Antibody substitutions at the interface with a HicB family protein

The target is a bacterial HicB family protein: MGNYDKYTYKTIWSEEDQEFVGLCEEFPSLSYLNPDRHQAYEGIVNLAKDVILDLKSTDEPIPKPHYLDRLHQLTS

The starting antibody Fv, numbered sequentially along each chain, is: VH: EVQLVESGAEVKKPGSSVKVSCKASGYTFTDYRIHWVRQAPGQGLEWMGGIIPIAGTAYYAQKFQGRVTITADESTSTAYMELSSLRSEDTAVYYCARDKESTPGIMAVWGQGTTVTVSS VL: QSALTQPASVSGSLGQSVTISCTGTSSDVGKLRYLSWYQQHPGKAPNLMIYETHRASGVSNRFSGSKSGNTASLTISGLQAEDEADYYCSSQIKYMRRVFGGGTKLTVL

Folding the sequences together gives this model.
């Protein structure tokens, strides 16, 4: 599969929406909300996977995982 | 209190560049995206691009690709938008906006706007 | 020629209800992902009113949003003079970019 399993994901609580929010650093325009934290996390991971498949089908660029840039930042 | 404060009005000649700043306060700067939106006199809102400050990753509307550069300085909690090769049709109010933490791209907090006038 | 189509103007009398439509005109915006509505009074920055179908914090319950297929609607009930403004919808285009509709001027008669 693409690089989706190496992307940086997190979940946060939204007091306004009363749900957990799954976020992906490499796809800053995506989110996935769910009342359950685990489901919000799984949701955003699966969404990133689906987006990568769609971008590949249209021959569009796939974001590179940010962890490499973050590692260089720490060692510089 | 969350605030975005933009730099002052600019008068520019055609062919020059402008760099507008957007100083953020009242929140953790690296947790949210910053967007830039412009509005020509009597016209609608036009999304120019956005940035993820912690990664320094910027994204642009196709119309502005190659002319606009969006950057962020985490140490000063400030985002910047630079538009080059200015033309008279770039005369507009330039807004910065922060999105919602839960819904990227939903512009919940707006700067006051920076008027840029391009005239010869 | 925005990828989101709004009527140029709508009008209503005090106390009436009006509805402003926003239609995605291409496959890239037809899903109306992360749809939002903004109100803008003359000389002021835009103000978030609705995101998806939820009211933003502090927005009167006279404002409501709905979305069906490729069309979203902003409904304003019990029109008041201060509702006279420009209204914009915005949606994600593809996965990284955004677009605004052309805007709708609401006149309160």
């Amino acid at each position: 599969m693409g690089n989706y399993d190496k992307y940086t994901y997190k979940t946060i609580w939204s007091e306004e929406d009363q749900e957990f929010v799954g976020l992906c650093e490499e796809f800053p325009s995506l989110s996935y909300l769910n009342p359950d934290r685990h489901q919000a996390y799984e949701g955003i991971v699966n969404l990133a996977k689906d987006v990568i498949l769609d971008l590949k089908s249209t021959d569009e660029p796939i974001p590179k995982p940010h962890y490499l840039d973050r590692l260089h930042q720490l060692t510089s | 209190e969350v605030q975005l404060v933009e730099s002052g009005a600019e008068v520019k000649k055609p062919g020059s560049s402008v760099k507008v700043s957007c100083k953020a306060s009242g929140y953790t700067f690296t947790d949210y995206r910053i967007h830039w939106v412009r509005q020509a006199p009597g016209q609608g809102l036009e999304w120019m691009g956005g940035i993820i400050p912690i990664a320094g990753t910027a994204y642009y509307a196709q119309k502005f690709q190659g002319r606009v550069t969006i950057t962020a300085d985490e140490s000063t909690s400030t985002a910047y938008m630079e538009l080059s090769s200015l033309r008279s049709e770039d005369t507009a109010v330039y807004y910065c906006a922060r999105d919602k933490e839960s819904t990227p791209g939903i512009m919940a907090v707006w700067g006051q706007g920076t008027t840029v006038t391009v005239s010869s | 020629q925005s990828a989101l189509t709004q009527p140029a103007s709508v009008s209503g009398s005090l106390g009436q209800s009006v509805t402003i439509s926003c239609t995605g005109t291409s496959s890239d915006v037809g899903k109306l992902r992360y749809l939002s509505w903004y109100q803008q009074h003359p000389g002021k920055a835009p103000n978030l009113m609705i995101y998806e179908t939820h009211r933003a914090s502090g927005v009167s319950n006279r404002f409501s949003g709905s979305k069906s297929g490729n069309t979203a609607s902003l409904t304003i009930s019990g029109l008041q003079a201060e509702d006279e403004a420009d209204y914009y919808c915005s949606s994600q285009i593809k996965y990284m970019r955004r677009v605004f509709g052309g805007g709708t001027k609401l006149t309160v008669l």

All structures here are computed, and every verdict on binding comes from a prediction rather than a measurement.

Light-chain Gln92→Met, in CDR-L3, comes out ahead of the starting design in the prediction and becomes the template. The glutamine grazes target Ser29 and Leu30, while the methionine grazes target Val51 in a shifted pose. Heavy-chain Thr103 now meets target Leu33, and light-chain Lys31 and His54 gain polar links to target Asp50 and Glu19, although some other contacts lapse. A nonpolar side chain may suit this leucine and valine patch better than an amide, but the benefit could also come from the shift.

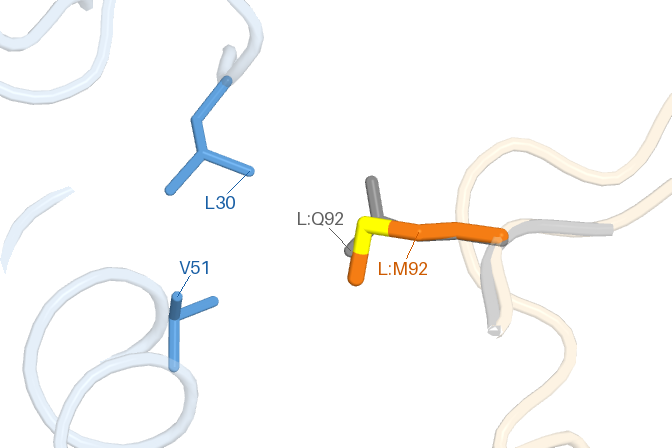
Light-chain Gln92→Met, with the old binder laid onto the new pose, the old side chain in gray, the new one in orange, and target Leu30 and Val51 in blue. Here and below, any dashes link polar atoms that lie close in one sampled model; the text goes by what most predictions agree on, which may be fewer bonds.

Heavy-chain Ile52→Met, in CDR-H2, is predicted to bind far worse. The isoleucine only brushes target Ser29, yet the methionine variant cannot be placed reliably on the target. So light a contact does not explain the loss, though a compact, branched side chain may support the loop better than a flexible one.

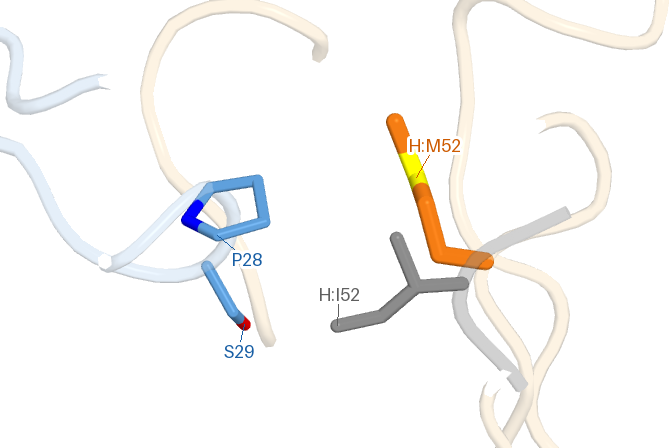
Heavy-chain Ile52→Met, overlaid on the template's pose beside target Pro28 and Ser29.

With light-chain Arg33→Ala, in CDR-L1, computed binding goes down sharply. The arginine lies against target Leu47 and forms a salt bridge with target Asp50, a pairing that suits its long carbon stem and charged tip. Alanine offers neither reach nor charge, which probably explains why the variant has no dependable binding pose.

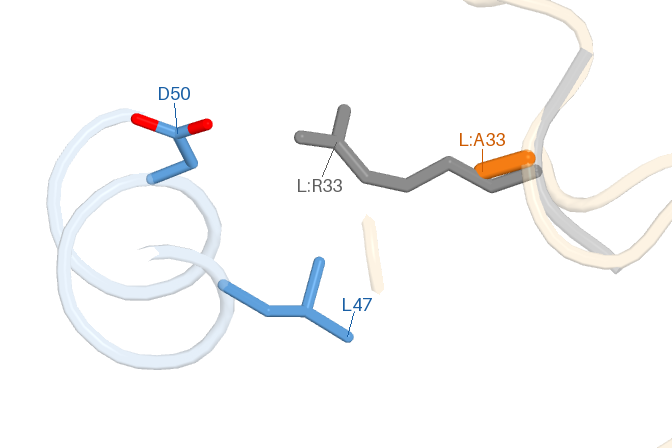
Light-chain Arg33→Ala, overlaid on the template's pose with target Leu47 and Asp50.

Heavy-chain Arg33→Ala + Gly56→Asp, in CDR-H1 and CDR-H2, is expected to be a stronger binder, and both substitutions join the template. This arginine only skims target Pro28, and the alanine skims target Ser29. Position 56 has no consistent target contact before or after. In CDR-H3, heavy-chain Asp99 gains a hydrogen bond to target Ser29, while heavy-chain Pro104 settles against target Leu23 and takes over from heavy-chain Ser102 in making a backbone hydrogen bond to target Ser31. Removing a bulky side chain may let that loop seat better, but the two substitutions cannot be credited separately.

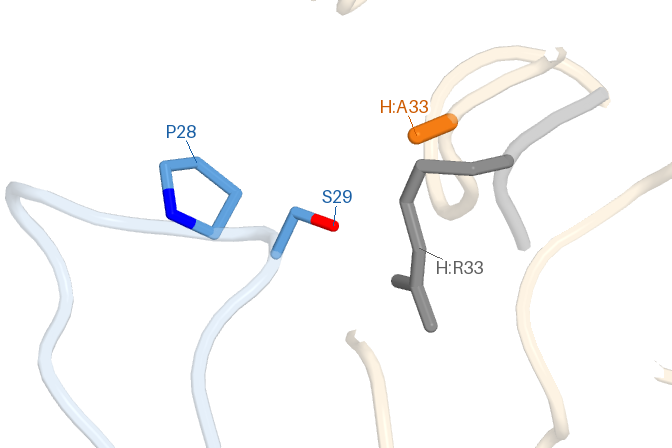
Heavy-chain Arg33→Ala near target Pro28 and Ser29.

Heavy-chain Ser102→Arg, in CDR-H3, falls far behind in the prediction. The serine sits in light contact with target Ser14, Glu16, Asp17 and Val21. Two nearby acids might seem to invite a positive charge, but the arginine variant yields no trustworthy pose. The likely reading is that the site cannot accommodate so large a group.

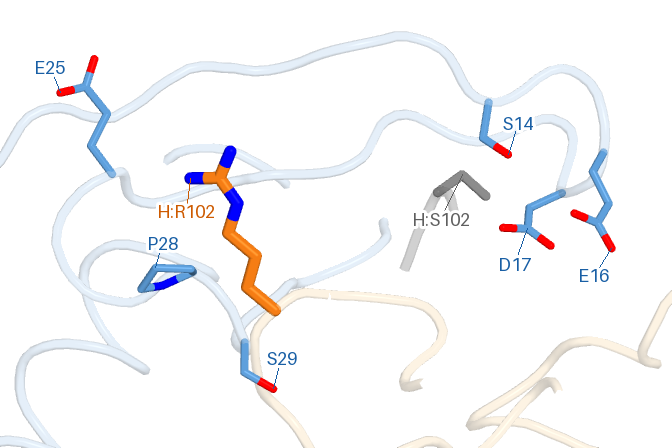
Heavy-chain Ser102→Arg, overlaid on the template's pose with target Ser14, Glu16, Asp17, Glu25, Pro28 and Ser29.

Light-chain Arg97→Lys, in CDR-L3, is expected to be a weaker binder. Either residue forms a salt bridge with target Glu60. The difference appears at nearby light-chain Lys94, which loses its packing against target Leu55, its hydrogen bond to target Thr58 and its own salt bridge to Glu60. Arginine's broader charged head may help organize this corner in a way that charge alone cannot.

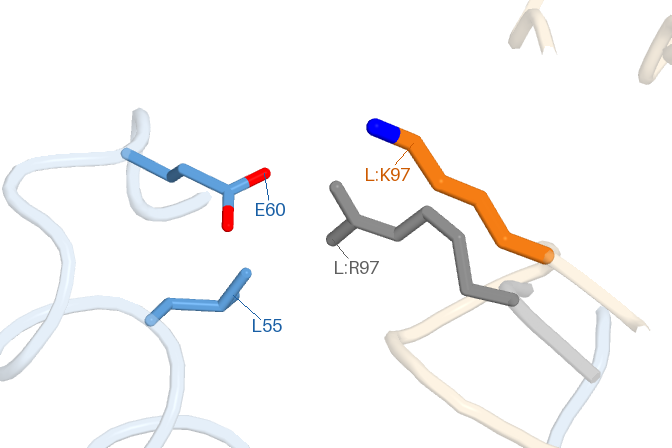
Light-chain Arg97→Lys with target Leu55 and Glu60.

For heavy-chain Gly105→Ser + light-chain Tyr95→His, computed binding drops steeply. In the template, the CDR-H3 glycine just reaches target Ser29. The CDR-L3 tyrosine nestles among target Phe27, Ser29, Leu30 and Val51 and hydrogen bonds to the Ser29 backbone. The variant has no reliable pose. A smaller, more polar histidine could fill that largely hydrophobic site poorly, or serine could restrict a turn that needs glycine, and either might be responsible.

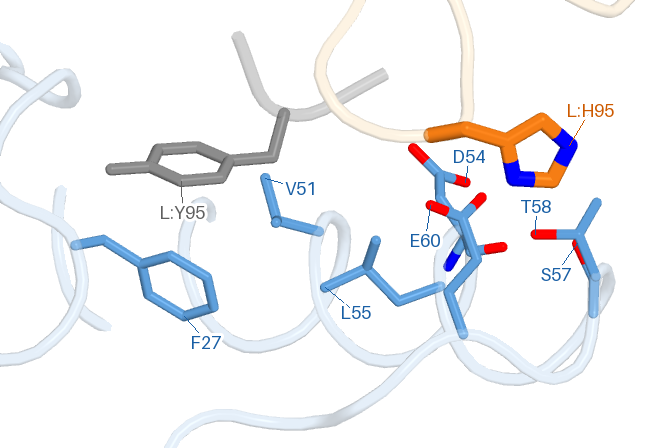
Light-chain Tyr95→His, overlaid on the template's pose with target residues including Phe27, Val51, Asp54 and Leu55.

Heavy-chain Ser102→Ala leaves computed binding about level, and the template keeps serine. The alanine still brushes target Ser14 and Val21, but trades faint contacts with target Glu16 and Asp17 for equally faint ones with Ile12 and Leu23. Light-chain Met96 also meets target Ser29. The hydroxyl therefore seems dispensable when the side chain stays small.

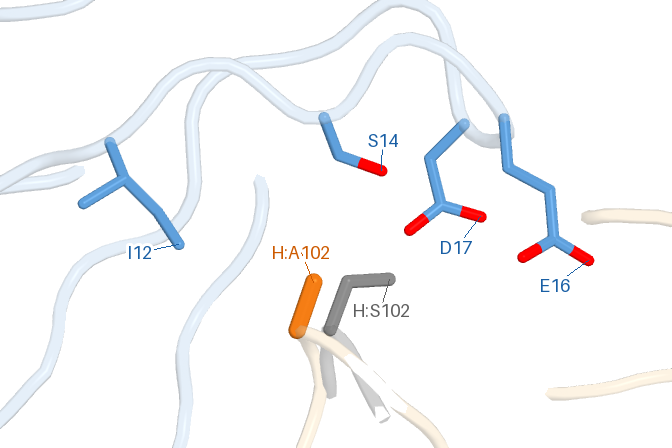
Heavy-chain Ser102→Ala among target Ile12, Ser14, Glu16 and Asp17.

Heavy-chain Ala33→Phe is predicted to bind worse. Where the alanine grazes target Ser29, the ring finds no lasting partner. Heavy-chain Ile52, Asp99 and Pro104 lose their respective contacts with target Pro28, Ser29 and Leu23, and heavy-chain Glu101 ends up near the like charge of target Glu16. Bulk here appears to disturb the neighboring loops without adding any grip of its own.

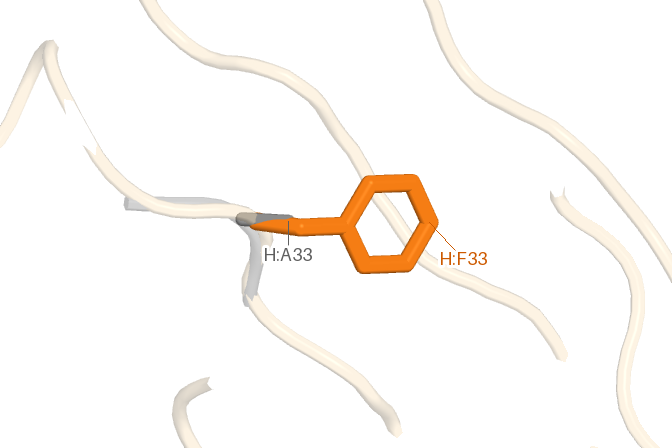
Heavy-chain Ala33→Phe, with the old binder laid onto the new pose and no target residue near enough to draw.

The heavy-chain Ser102→Lys variant comes out behind in the prediction. Lysine replaces the serine's glancing contacts with packing against target Ile12 and a backbone hydrogen bond to target Ser31, but forms no salt bridge with the nearby acids. The same three contacts from heavy-chain Ile52, Asp99 and Pro104 disappear. As with arginine, a long side chain seems to fit poorly here, though the cost is smaller.

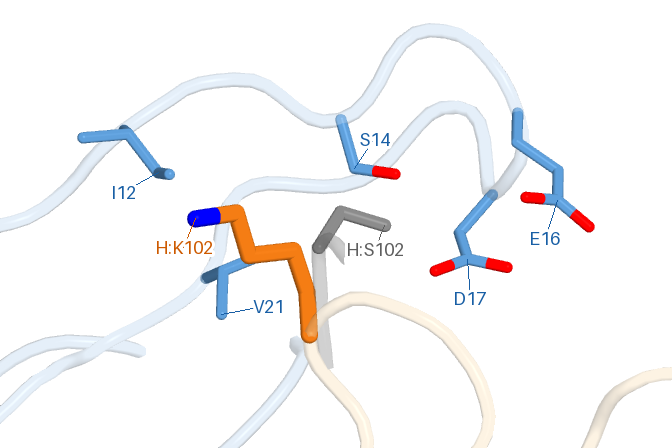
Heavy-chain Ser102→Lys with target Ile12, Ser14, Glu16, Asp17 and Val21.

Heavy-chain Thr103→Arg, in CDR-H3, is predicted to bind about as well as the template and is not carried forward. The arginine preserves the threonine's contact with target Leu33 and adds a salt bridge to target Asp17. Light-chain Arg33 also picks up target Leu47 and Asp50. However, heavy-chain Asp99 loses its hydrogen bond to target Ser29, and heavy-chain Pro104 loses its contact with target Leu23 and a backbone hydrogen bond to Ser31. The gains and losses plausibly cancel.

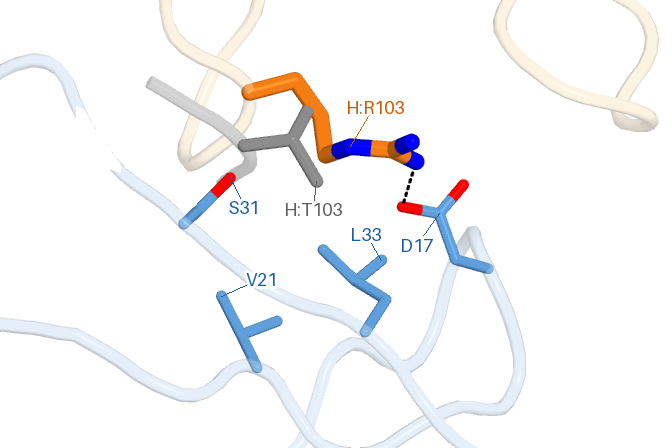
Heavy-chain Thr103→Arg beside target Asp17, Val21, Ser31 and Leu33.

Heavy-chain Pro104→Leu + light-chain Arg97→Lys is expected to be a much weaker binder. The template's proline rests against target Leu23, Ser29 and Ser31, with a backbone hydrogen bond to Ser31, while the arginine pairs with target Glu60. No convincing pose emerges once both are replaced. The lysine substitution costs less on its own, which suggests that losing the proline's rigid ring adds to the damage.

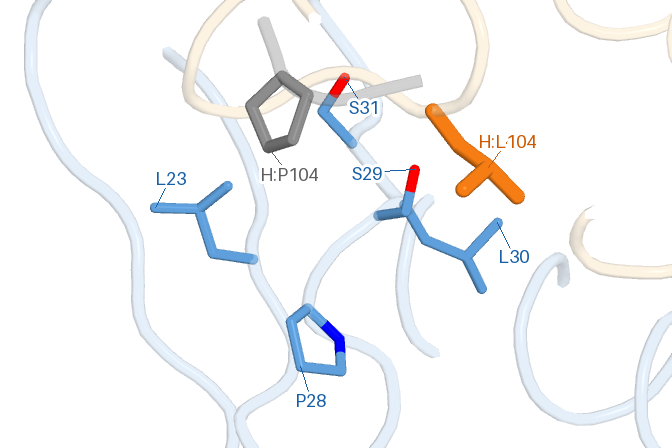
Heavy-chain Pro104→Leu, overlaid on the template's pose with target Leu23 and Pro28 through Ser31.

With light-chain Ser57→Arg, in CDR-L2, computed binding is essentially unchanged, so serine stays. The backbone hydrogen bond to target Glu16 persists, and the arginine adds packing and a salt bridge with that same residue. An ion pair can cost as much in lost hydration and mobility as it returns, which may be the case here.

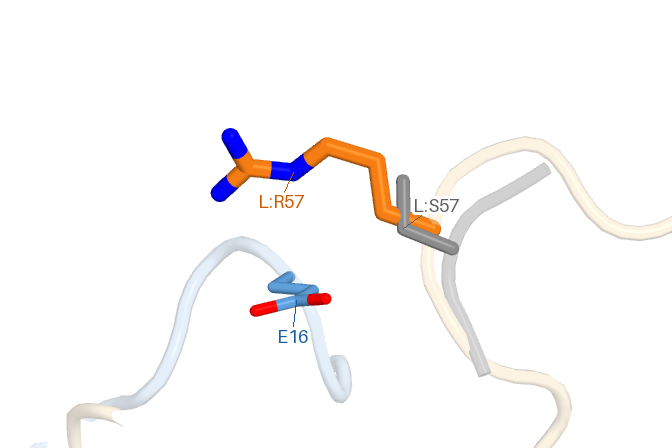
Light-chain Ser57→Arg next to target Glu16.

Heavy-chain Asp31→Ser + light-chain Lys94→Gly lands far behind in the prediction. The first position, in CDR-H1, makes no stable target contact with either side chain. The CDR-L3 lysine, by contrast, lies against target Leu55, hydrogen bonds to Thr58 and pairs with Glu60, whereas glycine only skims target Val51 and Leu55. Hydrogen bonds from heavy-chain Asp99 and Pro104 also go. Losing the lysine is the likelier cause, although neither substitution is tested alone.

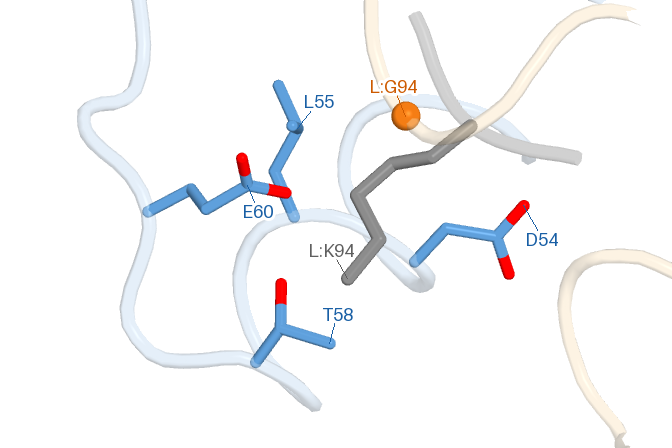
Light-chain Lys94→Gly with target Asp54, Leu55, Thr58 and Glu60.

Heavy-chain Ser102→Met + Pro104→Ile is predicted to bind much worse. The antibody adopts a different pose, in which methionine leaves the serine's surroundings and takes over the proline's contacts with target Ser29 and Ser31. The isoleucine lies against target Tyr32 instead. Two larger hydrophobic residues apparently do not fit the original arrangement of CDR-H3, though each one's share of the loss is unknown.

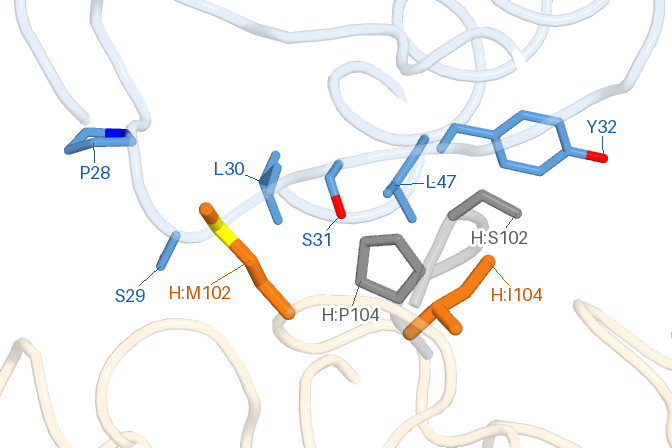
Heavy-chain Ser102→Met + Pro104→Ile, with the old binder laid onto the new pose near target Pro28 through Tyr32 and Leu47.

With light-chain Tyr34→Phe, in CDR-L1, computed binding goes up, and the variant becomes the template. Both rings sit against target Leu30, Ser31 and Leu47, but phenylalanine gives up the tyrosine's hydrogen bond to the Ser31 backbone. Light-chain Lys94 also gains contact with target Asp54. Between two leucines, a purely nonpolar ring may fit better than one whose hydroxyl has to shed water.

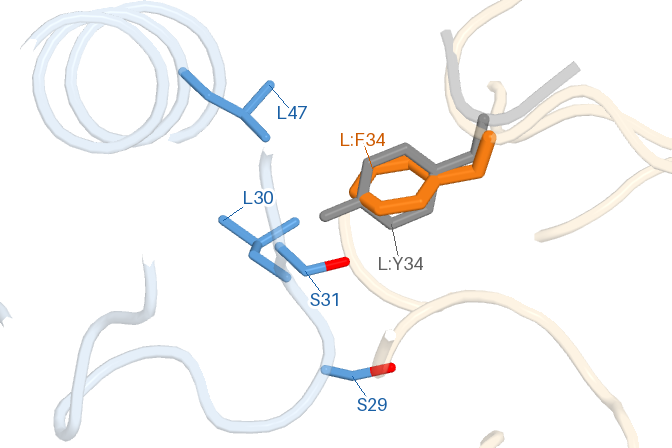
Light-chain Tyr34→Phe among target Ser29, Leu30, Ser31 and Leu47.

Heavy-chain Pro104→Asn is expected to be a far weaker binder than this template. Asparagine touches target Leu30 and hydrogen bonds to the Ser31 backbone, but lacks the proline's packing against target Leu23, Ser29 and Ser31. Heavy-chain Ile52, Asp99 and Thr103 lose contacts too, and a new salt bridge from heavy-chain Lys100 to target Asp17 does not make up for them. This single substitution suggests that proline both fills the site and holds CDR-H3 in shape.

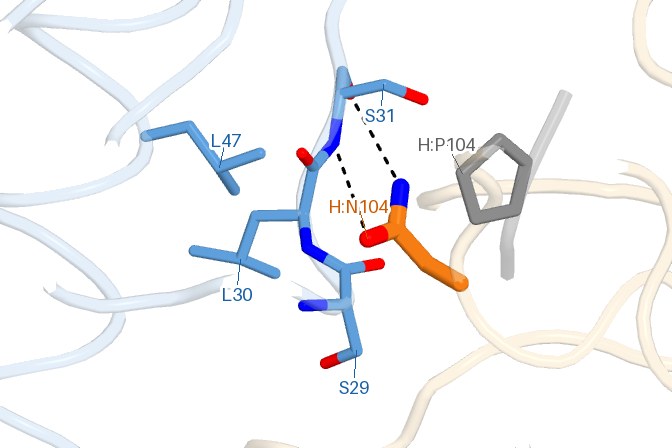
Heavy-chain Pro104→Asn, with the old binder laid onto the new pose beside target Ser29, Leu30, Ser31 and Leu47.

The best design overall carries heavy-chain Arg33→Ala + Gly56→Asp and light-chain Tyr34→Phe + Gln92→Met. It has a confidently modelled interface and is predicted to bind far better than the start. Its sequence is: VH: EVQLVESGAEVKKPGSSVKVSCKASGYTFTDYAIHWVRQAPGQGLEWMGGIIPIADTAYYAQKFQGRVTITADESTSTAYMELSSLRSEDTAVYYCARDKESTPGIMAVWGQGTTVTVSS VL: QSALTQPASVSGSLGQSVTISCTGTSSDVGKLRFLSWYQQHPGKAPNLMIYETHRASGVSNRFSGSKSGNTASLTISGLQAEDEADYYCSSMIKYMRRVFGGGTKLTVL

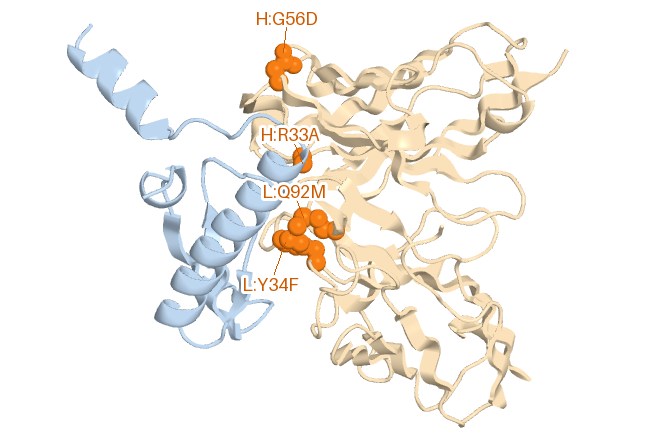
The whole final complex, with the target in pale blue, the binder in pale orange and the side chains that differ from the start as orange spheres.

The predictions favor a close fit around the target loop from Phe27 to Ser31. On the heavy chain, that means proline at 104 against target Leu23, Ser29 and Ser31, isoleucine at 52 against target Pro28, and aspartate at 99 bonded to target Ser29. Small residues suit heavy-chain positions 33 and 102. On the light chain, Phe34, Met92 and Tyr95 gather aromatic and nonpolar surface around target Leu30, with the rings extending to target Leu47 and Val51.

Around that center, the favored design meets the target's acids with basic and polar groups. Light-chain Arg33 pairs with target Asp54, light-chain Lys94 and Arg97 with target Glu60, and heavy-chain Lys100 with target Glu16. Light-chain Tyr51 and His54 hydrogen bond to target Asp17 and Glu19. Extra arginines at heavy-chain 103 or light-chain 57 bring no predicted benefit. The predictions disfavor bulk at heavy-chain 33 or 102, replacing heavy-chain Pro104, and trimming light-chain Arg33 or, probably, Lys94. Even mild-looking swaps, methionine at heavy-chain 52 and lysine at light-chain 97, are expected to weaken binding.